The target is a metallo-beta-lactamase domain-containing protein from Chloroflexota. Its binding site combines a helix bearing aromatic side chains, a neighboring strand and nearby loops, with several arginines around them.

Target sequence: MNSDYANQSPAGEIALDARRVHTITDRFSMANTYLINEERMVVVDPGTELNVRQLQFYLQHFLHRTLQQIDLIVLTHLHPDHTSGVEALRKICDAPVAASAVARNLLQGQQKGHHSSSSIAHLAEHILTGPLQHVDLFPPVYEHQYKLVNIWLEDVAGLPGHPEWRVIASPGHTPESLCLYNPFSQELLCGDTVITIQGGAPLLRGSANRRQLSETLRVLRSLQVHYLYPGHGRPILALHPLTNVDVEW

The starting design is a 68-residue helical minibinder: MSETDLEIGEMTKAAMRAAGTDEEARRAGYAVVQENRDRLTEDFLLALELLFRNYEVPEILALLEAPD

Modelled complex:
Amino acid sequence: MNSDYANQSPAGEIALDARRVHTITDRFSMANTYLINEERMVVVDPGTELNVRQLQFYLQHFLHRTLQQIDLIVLTHLHPDHTSGVEALRKICDAPVAASAVARNLLQGQQKGHHSSSSIAHLAEHILTGPLQHVDLFPPVYEHQYKLVNIWLEDVAGLPGHPEWRVIASPGHTPESLCLYNPFSQELLCGDTVITIQGGAPLLRGSANRRQLSETLRVLRSLQVHYLYPGHGRPILALHPLTNVDVEW
Amino acid sequence: MSETDLEIGEMTKAAMRAAGTDEEARRAGYAVVQENRDRLTEDFLLALELLFRNYEVPEILALLEAPD
């Protein structure tokens, strides 16, 4: 993973306008926002408000493109370090927000009164803080994020307007996790399904459900991936990055 | 971007181009950024740090050469 693996260009000369995927990292959350730089642009995981500010700066000063050239915003999963900037981005562009249809199903299940889904900590909190008239409390984190989504993505589908990019369901880190895969460029945007750690090594994020993790790993390894773009950490831009992925069992 | 941002961007590119290897160029360019961090706007400082974090030297130079 030394300088020869993670930090080298795949070709001797790199033209800026030939690079498809651009990485914008929030220095505080370390979450990566990706810009798929095609005739119409896709933003993947808009991150925090700082990521959105940096995206705007990047477009204006490095790419000389406008926010109106963004036609889709994709959320690989709904954790706030990748989604808290969605409202800010939507105030300055009209692109619809897409996320996994699994997220919609999770929200619908929570809203239909899965009261006992509370952890032991949640149950103890209810007892200690006094009676709540309804056990079905508002699930705080996911409800807000779900309300921002305009398009629900299905596994294997091409992205709206960008059919060369395919949705790969990748449950593990979250049940609604997805990757975006371009079989023509062999690029994989994997959100937090796979991150890179110090030294650039890829790590498959863990889940209590080992069968699910094994299935996700098998699916990802069946893909021809040459370029890996994680939700955290440095992209891997050479060689077959998923060959030596560590698994957080 | 401020006029100072543009000046420091040019200094960064100049330091990188003067180096003999990409590794030396990365160090020299980043040193210019750090030596001048208090003079840069917050947005440009963060953008330069992002470039050095995420890109190889030829790409950094190309992004900094973008026409005004």

Helix 3 of the binder supplies most of the starting contacts, meeting Phe57, Tyr58 and Phe62 on the target's helix and Thr23, Ile24 and Thr25 on its strand. All structures and effects described here are predictions, and none rests on a binding measurement.

## Variant 1: L51A

Leu51, in binder helix 3, rests against target Phe62. Shortening it to alanine is computed to be unfavorable, so leucine stays. The variant cannot be placed reliably on the target, probably because a methyl group covers too little of the aromatic ring.

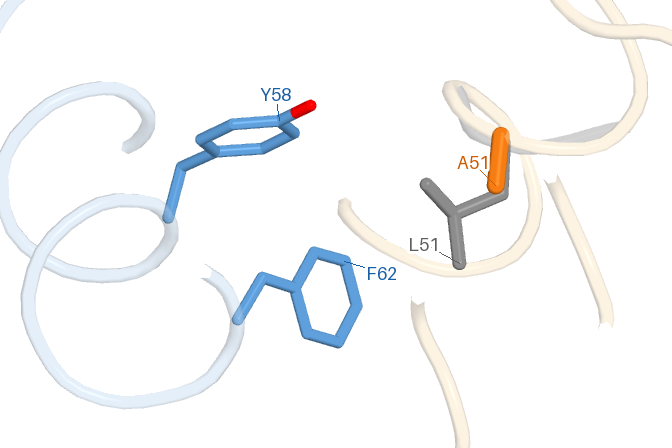
L51A near target Tyr58 and Phe62, with the old side chain in gray, the new one in orange and target residues in blue. These views use one predicted model apiece and draw its polar contacts as dashes; a bond that most other predictions lack is treated as absent in the text.

## Variant 2: P67A

Alanine replaces Pro67, which touches target His64 from the binder's tail. The substitution is computed to be strongly favorable and gives the best design so far. Ala67 lies against target Phe62, binder Asp68 gains a backbone-to-backbone hydrogen bond with target His61, and binder Leu46 reaches target Gln54. Binder Leu50 and Tyr55 lose packing against target Tyr58, as does binder Ala66 against His64. Removing proline's ring may free the tail to settle along the target helix.

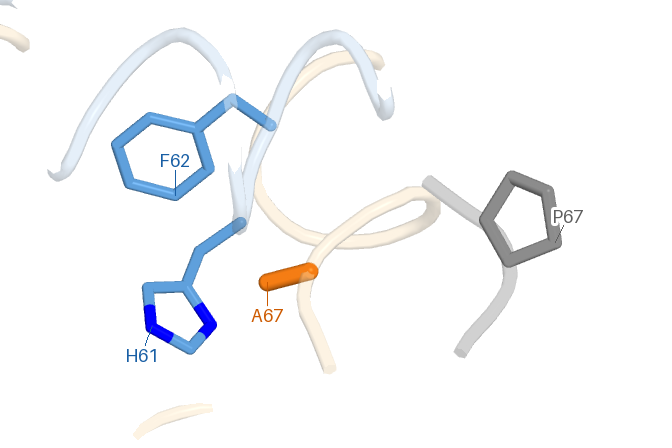
P67A near target His61 and Phe62, with the old binder overlaid on the new pose.

## Variant 3: F44R

Phe44 in binder helix 3 sits against target Phe57 and Phe62. Arginine here is computed to be highly unfavorable and is not kept. No dependable binding mode emerges, suggesting that a flexible, charged chain is a poor stand-in for a ring in this aromatic cluster.

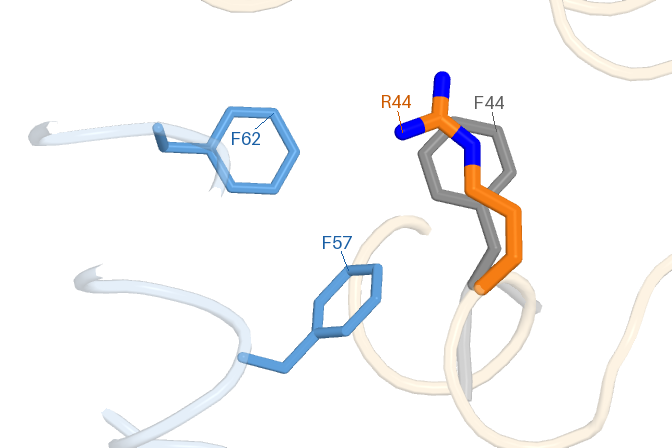
F44R beside target Phe57 and Phe62.

## Variant 4: L63W

This substitution enlarges Leu63 of binder helix 4, which contacts target Leu16 and Phe62. It is computed to be strongly unfavorable, and leucine remains. The binder's placement becomes uncertain, perhaps because tryptophan's double ring is too bulky for the space.

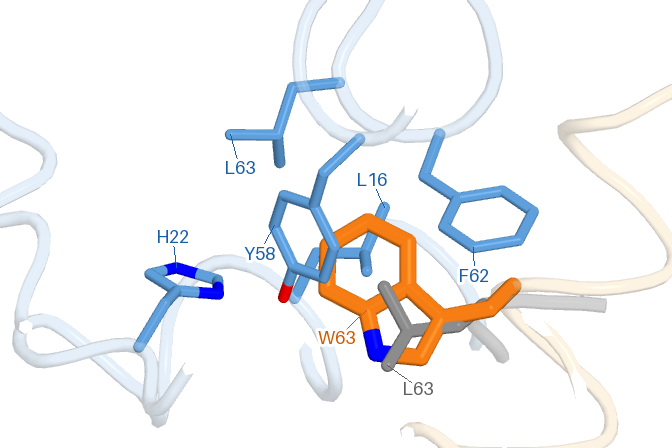
L63W among target Leu16, His22, Tyr58, Phe62 and Leu63.

## Variant 5: R17D

The charge is reversed at Arg17 in binder helix 1, which has no lasting contact with the target. The change is computed to be neutral and is not carried forward. Aspartate finds no partner either, which likely explains the indifference.

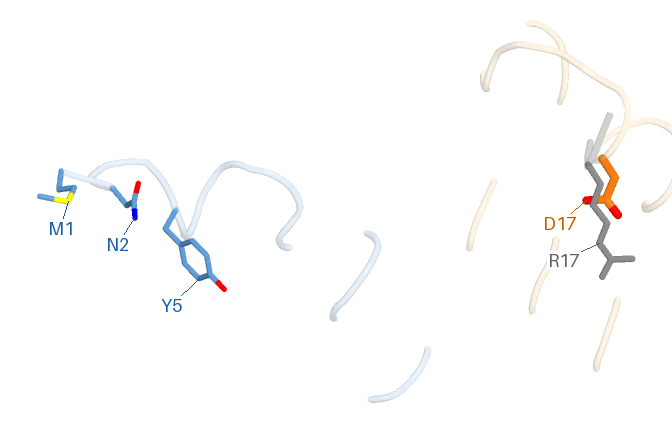
R17D with target Met1, Asn2 and Tyr5.

## Variant 6: D68R

The binder's terminal Asp68 touches target His64 and bonds to the backbone of target His61. Arginine is computed to be favorable by a wide margin, and it joins P67A in the best design so far. Arg68 keeps those contacts and adds hydrogen bonds to both histidines. Its longer reach and donor groups plausibly help fasten the tail.

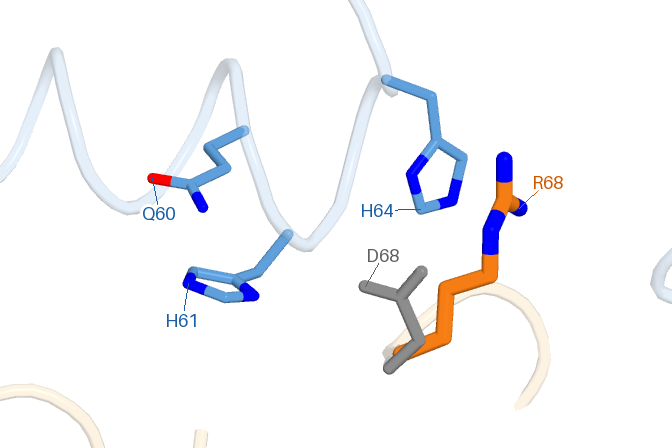
D68R beside target Gln60, His61 and His64.

## Variant 7: D43A, N54L and E59R

In binder helix 3, Asp43 forms a salt bridge with target Arg53 and touches Phe57, while Asn54 hydrogen-bonds to target Thr25 and the Thr23 backbone. Glu59 in binder helix 4 pairs with target Arg19. Replacing all three is computed to be very unfavorable, and none of the substitutions is kept. The complex is left poorly defined. Lost polar pairings and repulsion from Arg19 could both contribute, but their shares cannot be separated.

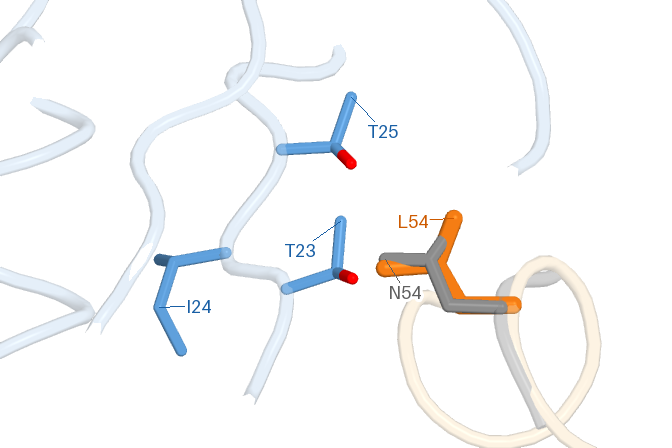
N54L near target Thr23, Ile24 and Thr25, with the variant overlaid on the earlier pose.

## Variant 8: A47Q

Ala47 of binder helix 3 nestles against target Phe57 and Phe62, and its backbone hydrogen-bonds to target Gln54. With glutamine, the design is computed to be strongly unfavorable, so alanine stays. No convincing pose remains, and the likely cause is a long polar side chain crowding a tight, nonpolar spot.

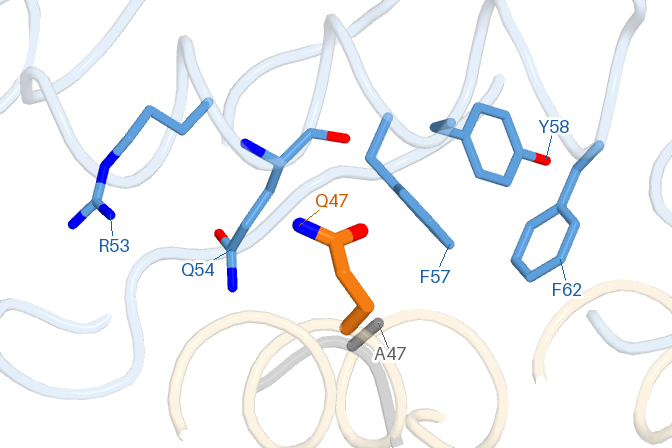
A47Q among target Arg53, Gln54, Phe57, Tyr58 and Phe62.

## Variant 9: L50E

In the best design so far, Leu50 of binder helix 3 contacts target Ile24 and Tyr58. Glutamate is computed to be highly unfavorable and is dropped. The binder no longer docks reliably, possibly because burying an unpaired negative charge is costly.

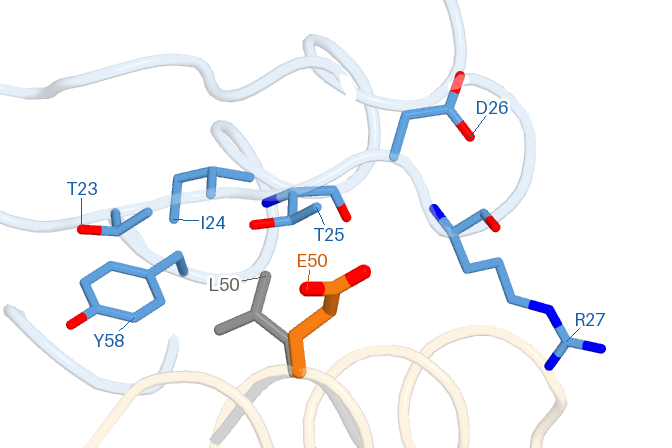
L50E near target Thr23 through Arg27 and Tyr58, with the variant overlaid on the earlier pose.

## Variant 10: R53W

The binder's own Arg53, in helix 3, leans on target Thr25 and makes a backbone hydrogen bond to target Arg234. Tryptophan is computed to make little difference, and arginine is retained. Trp53 keeps the Thr25 contact and reaches target Met30 but loses the hydrogen bond, so gain and loss may cancel.

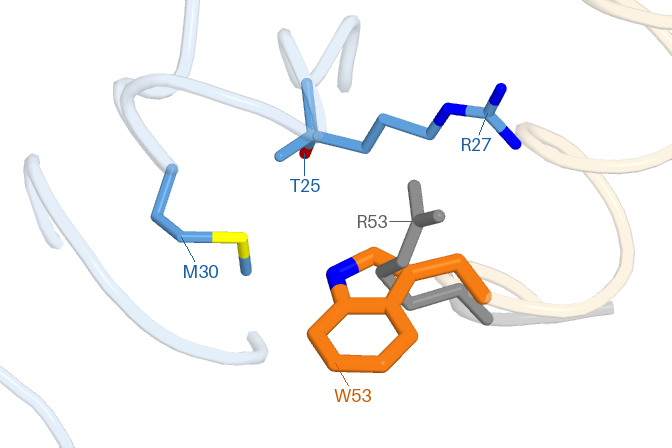
R53W beside target Thr25, Arg27 and Met30.

## Variant 11: F44R, L46Y and L50N

These substitutions all fall in binder helix 3, where Phe44 touches target Phe57 and Phe62, Leu46 touches target Arg27 and Gln54, and Leu50 touches target Ile24 and Tyr58. The combination is computed to be strongly unfavorable and is set aside.

The binder adopts a different pose. Arg44 contacts target Phe62 and bonds to the His61 backbone. Tyr46 moves to target Ile14, Arg19, Arg20 and Val21, while Asn50 hydrogen-bonds to target Thr23 and Tyr58. These contacts apparently fail to make up for the original arrangement.

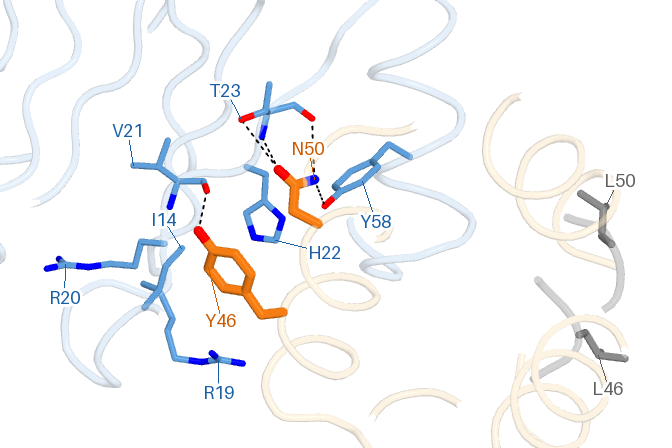
L46Y and L50N near target Ile14, Arg19 through Thr23 and Tyr58, with the old binder overlaid on the new pose.

## Variant 12: R26H

Arg26 in binder helix 2 lies near another positive charge, target Arg234. A histidine here is computed to be roughly neutral and is not adopted. His26 makes no persistent target contact, so any repulsion it relieves is probably minor.

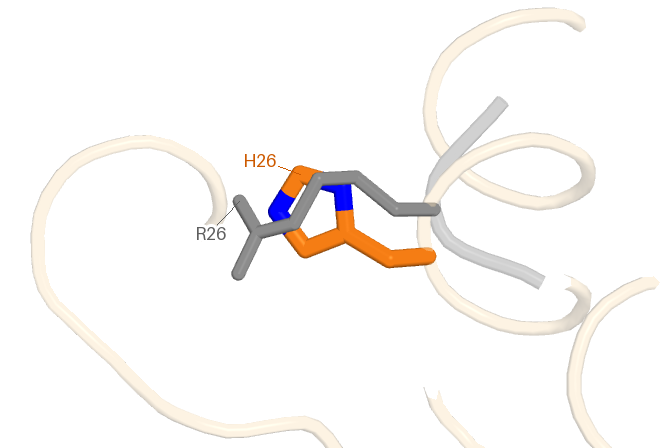
R26H, with no target residue near enough to show.

## Variant 13: L63D

Binder Leu63, now against target Leu16, Tyr58 and Phe62, becomes aspartate. This is computed to be unfavorable, and the best design so far is unchanged. Asp63 still touches both rings, hydrogen-bonds to Tyr58 and forms a salt bridge with target Arg19. However, binder Tyr55 and Glu59 lose their bonds to those same partners. Aspartate seems merely to take over existing interactions while giving up hydrophobic surface.

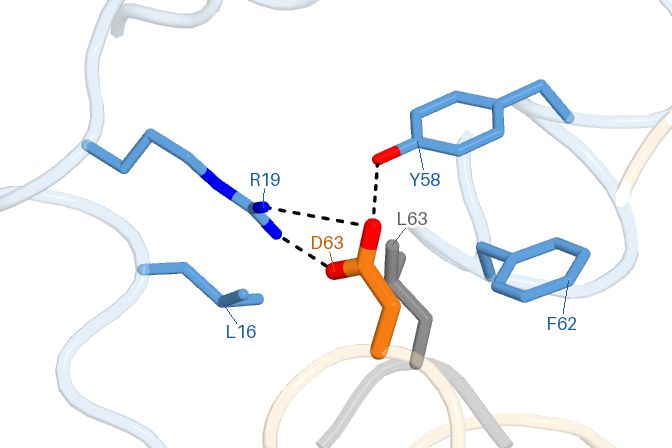
L63D among target Leu16, Arg19, Tyr58 and Phe62.

## Variant 14: T21S, F44Y and L50N

Thr21 sits in a binder loop without a stable target contact. Binder Phe44 meets target Phe57 and Phe62, and binder Leu50 meets target Ile24 and Tyr58. Together the substitutions are computed to be favorable, and all three enter the best design so far.

Ser21 stays out of contact, and Tyr44 keeps both aromatic partners. Asn50 still touches Ile24 and hydrogen-bonds to the backbone of target Thr23 and Thr25, while binder Asn54 loses its bond to Thr23. A neutral amide may suit the strand's backbone, although no substitution is isolated here. L50N also appears in variant 11, so the company it keeps seems to matter.

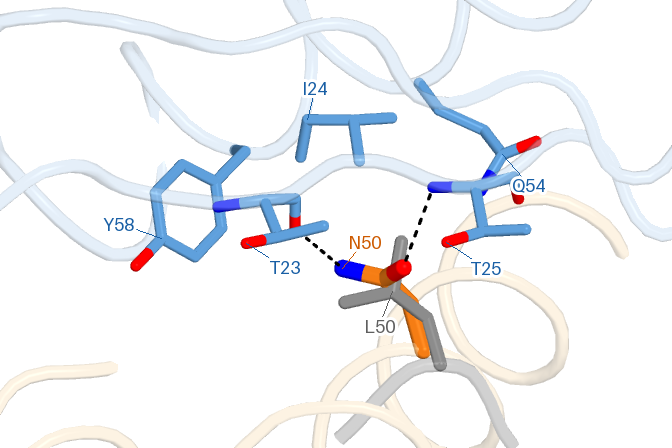
L50N beside target Thr23, Ile24, Thr25, Gln54 and Tyr58.

## Variant 15: S21T, R26H and P58A

Neither the binder's loop residue Ser21 nor its helix 4 residue Pro58 steadily touches the target, and binder Arg26 lies near target Arg234. Changing all three is computed to be neutral, and the set is not kept. Only Ala58 reaches the target, grazing Ile14, so these positions appear peripheral.

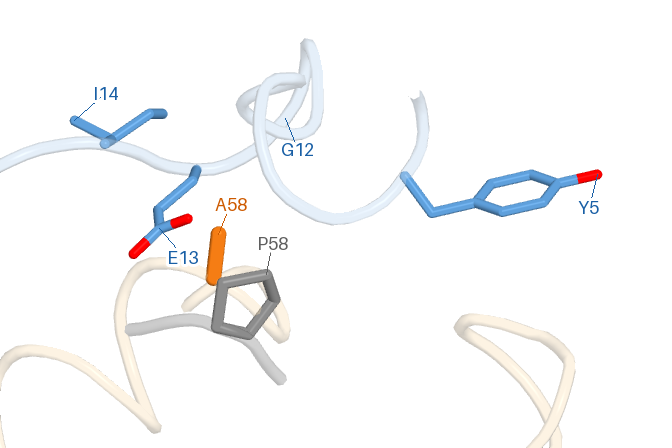
P58A near target Tyr5, Gly12, Glu13 and Ile14.

## Variant 16: N54L

Binder Asn54 rests on target Thr23 and hydrogen-bonds to target Thr25. On its own, leucine is computed to be strongly unfavorable, so asparagine stays. The variant has no well-defined position on the target. Leucine is similar in size but its side chain cannot hydrogen-bond, which points to a need for the amide. This substitution alone could account for variant 7.

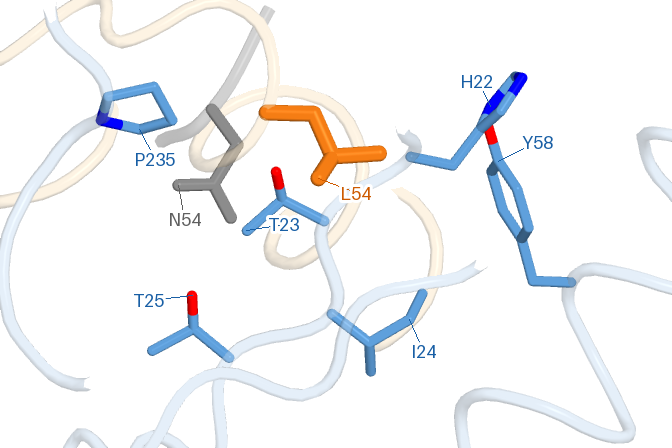
N54L near target His22 through Thr25, Tyr58 and Pro235, with the variant overlaid on the earlier pose.

## Variant 17: L63F

Phenylalanine replaces binder Leu63, which at this point contacts target Tyr58 and Phe62. The result is computed to be about even, and leucine is retained. Phe63 additionally reaches target Leu16 and His22, and binder Asp43 and Ala47 gain backbone hydrogen bonds to target Gln54. A single ring appears to fit, but the contacts do not explain why it brings no benefit.

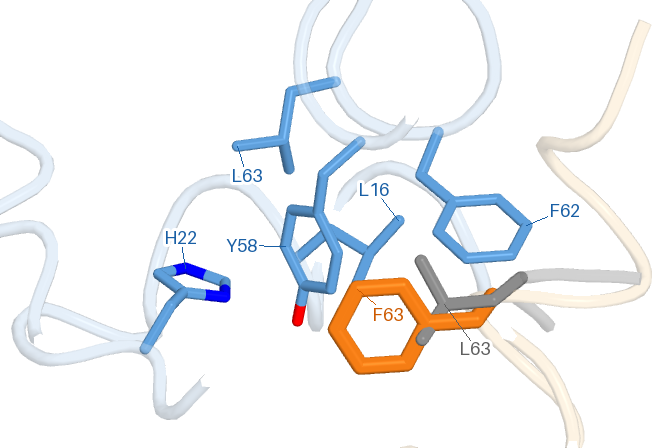
L63F among target Leu16, His22, Tyr58, Phe62 and Leu63.

## What the predictions favor

The best design overall is variant 14, which carries T21S, F44Y, L50N, P67A and D68R. It is computed to be far more favorable than the start, with a confidently predicted interface.

Final sequence: MSETDLEIGEMTKAAMRAAGSDEEARRAGYAVVQENRDRLTEDYLLALENLFRNYEVPEILALLEAAR

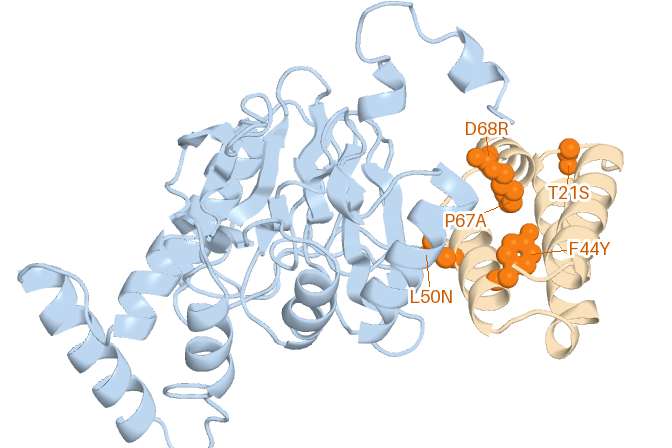
The final complex, with the target in pale blue, the binder in pale orange and side chains that differ from the start as orange spheres.

Around target Phe57, Tyr58 and Phe62, the predictions favor closely fitted, largely nonpolar binder side chains: an aromatic ring at 44, alanine at 47, leucine at 51, and leucine or phenylalanine at 63. Along the target strand they favor neutral hydrogen-bonding groups, with direct support for binder Asn54 and support only in combination for Asn50. In the binder's tail they prefer alanine to proline at 67, and arginine at 68 to engage target His61 and His64.

Binder Glu42 and Asp43 pair with target Arg53, and binder Glu49 with target Arg27, though none of these salt bridges is tested alone. The substitutions tried at binder positions 17, 26, 53 and 58 matter little.

The changes to avoid in the binder are arginine at 44, an acid at 50 or 63, a long side chain at 47, tryptophan at 63, a shortened side chain at 51, and a nonpolar replacement for the amide at 54.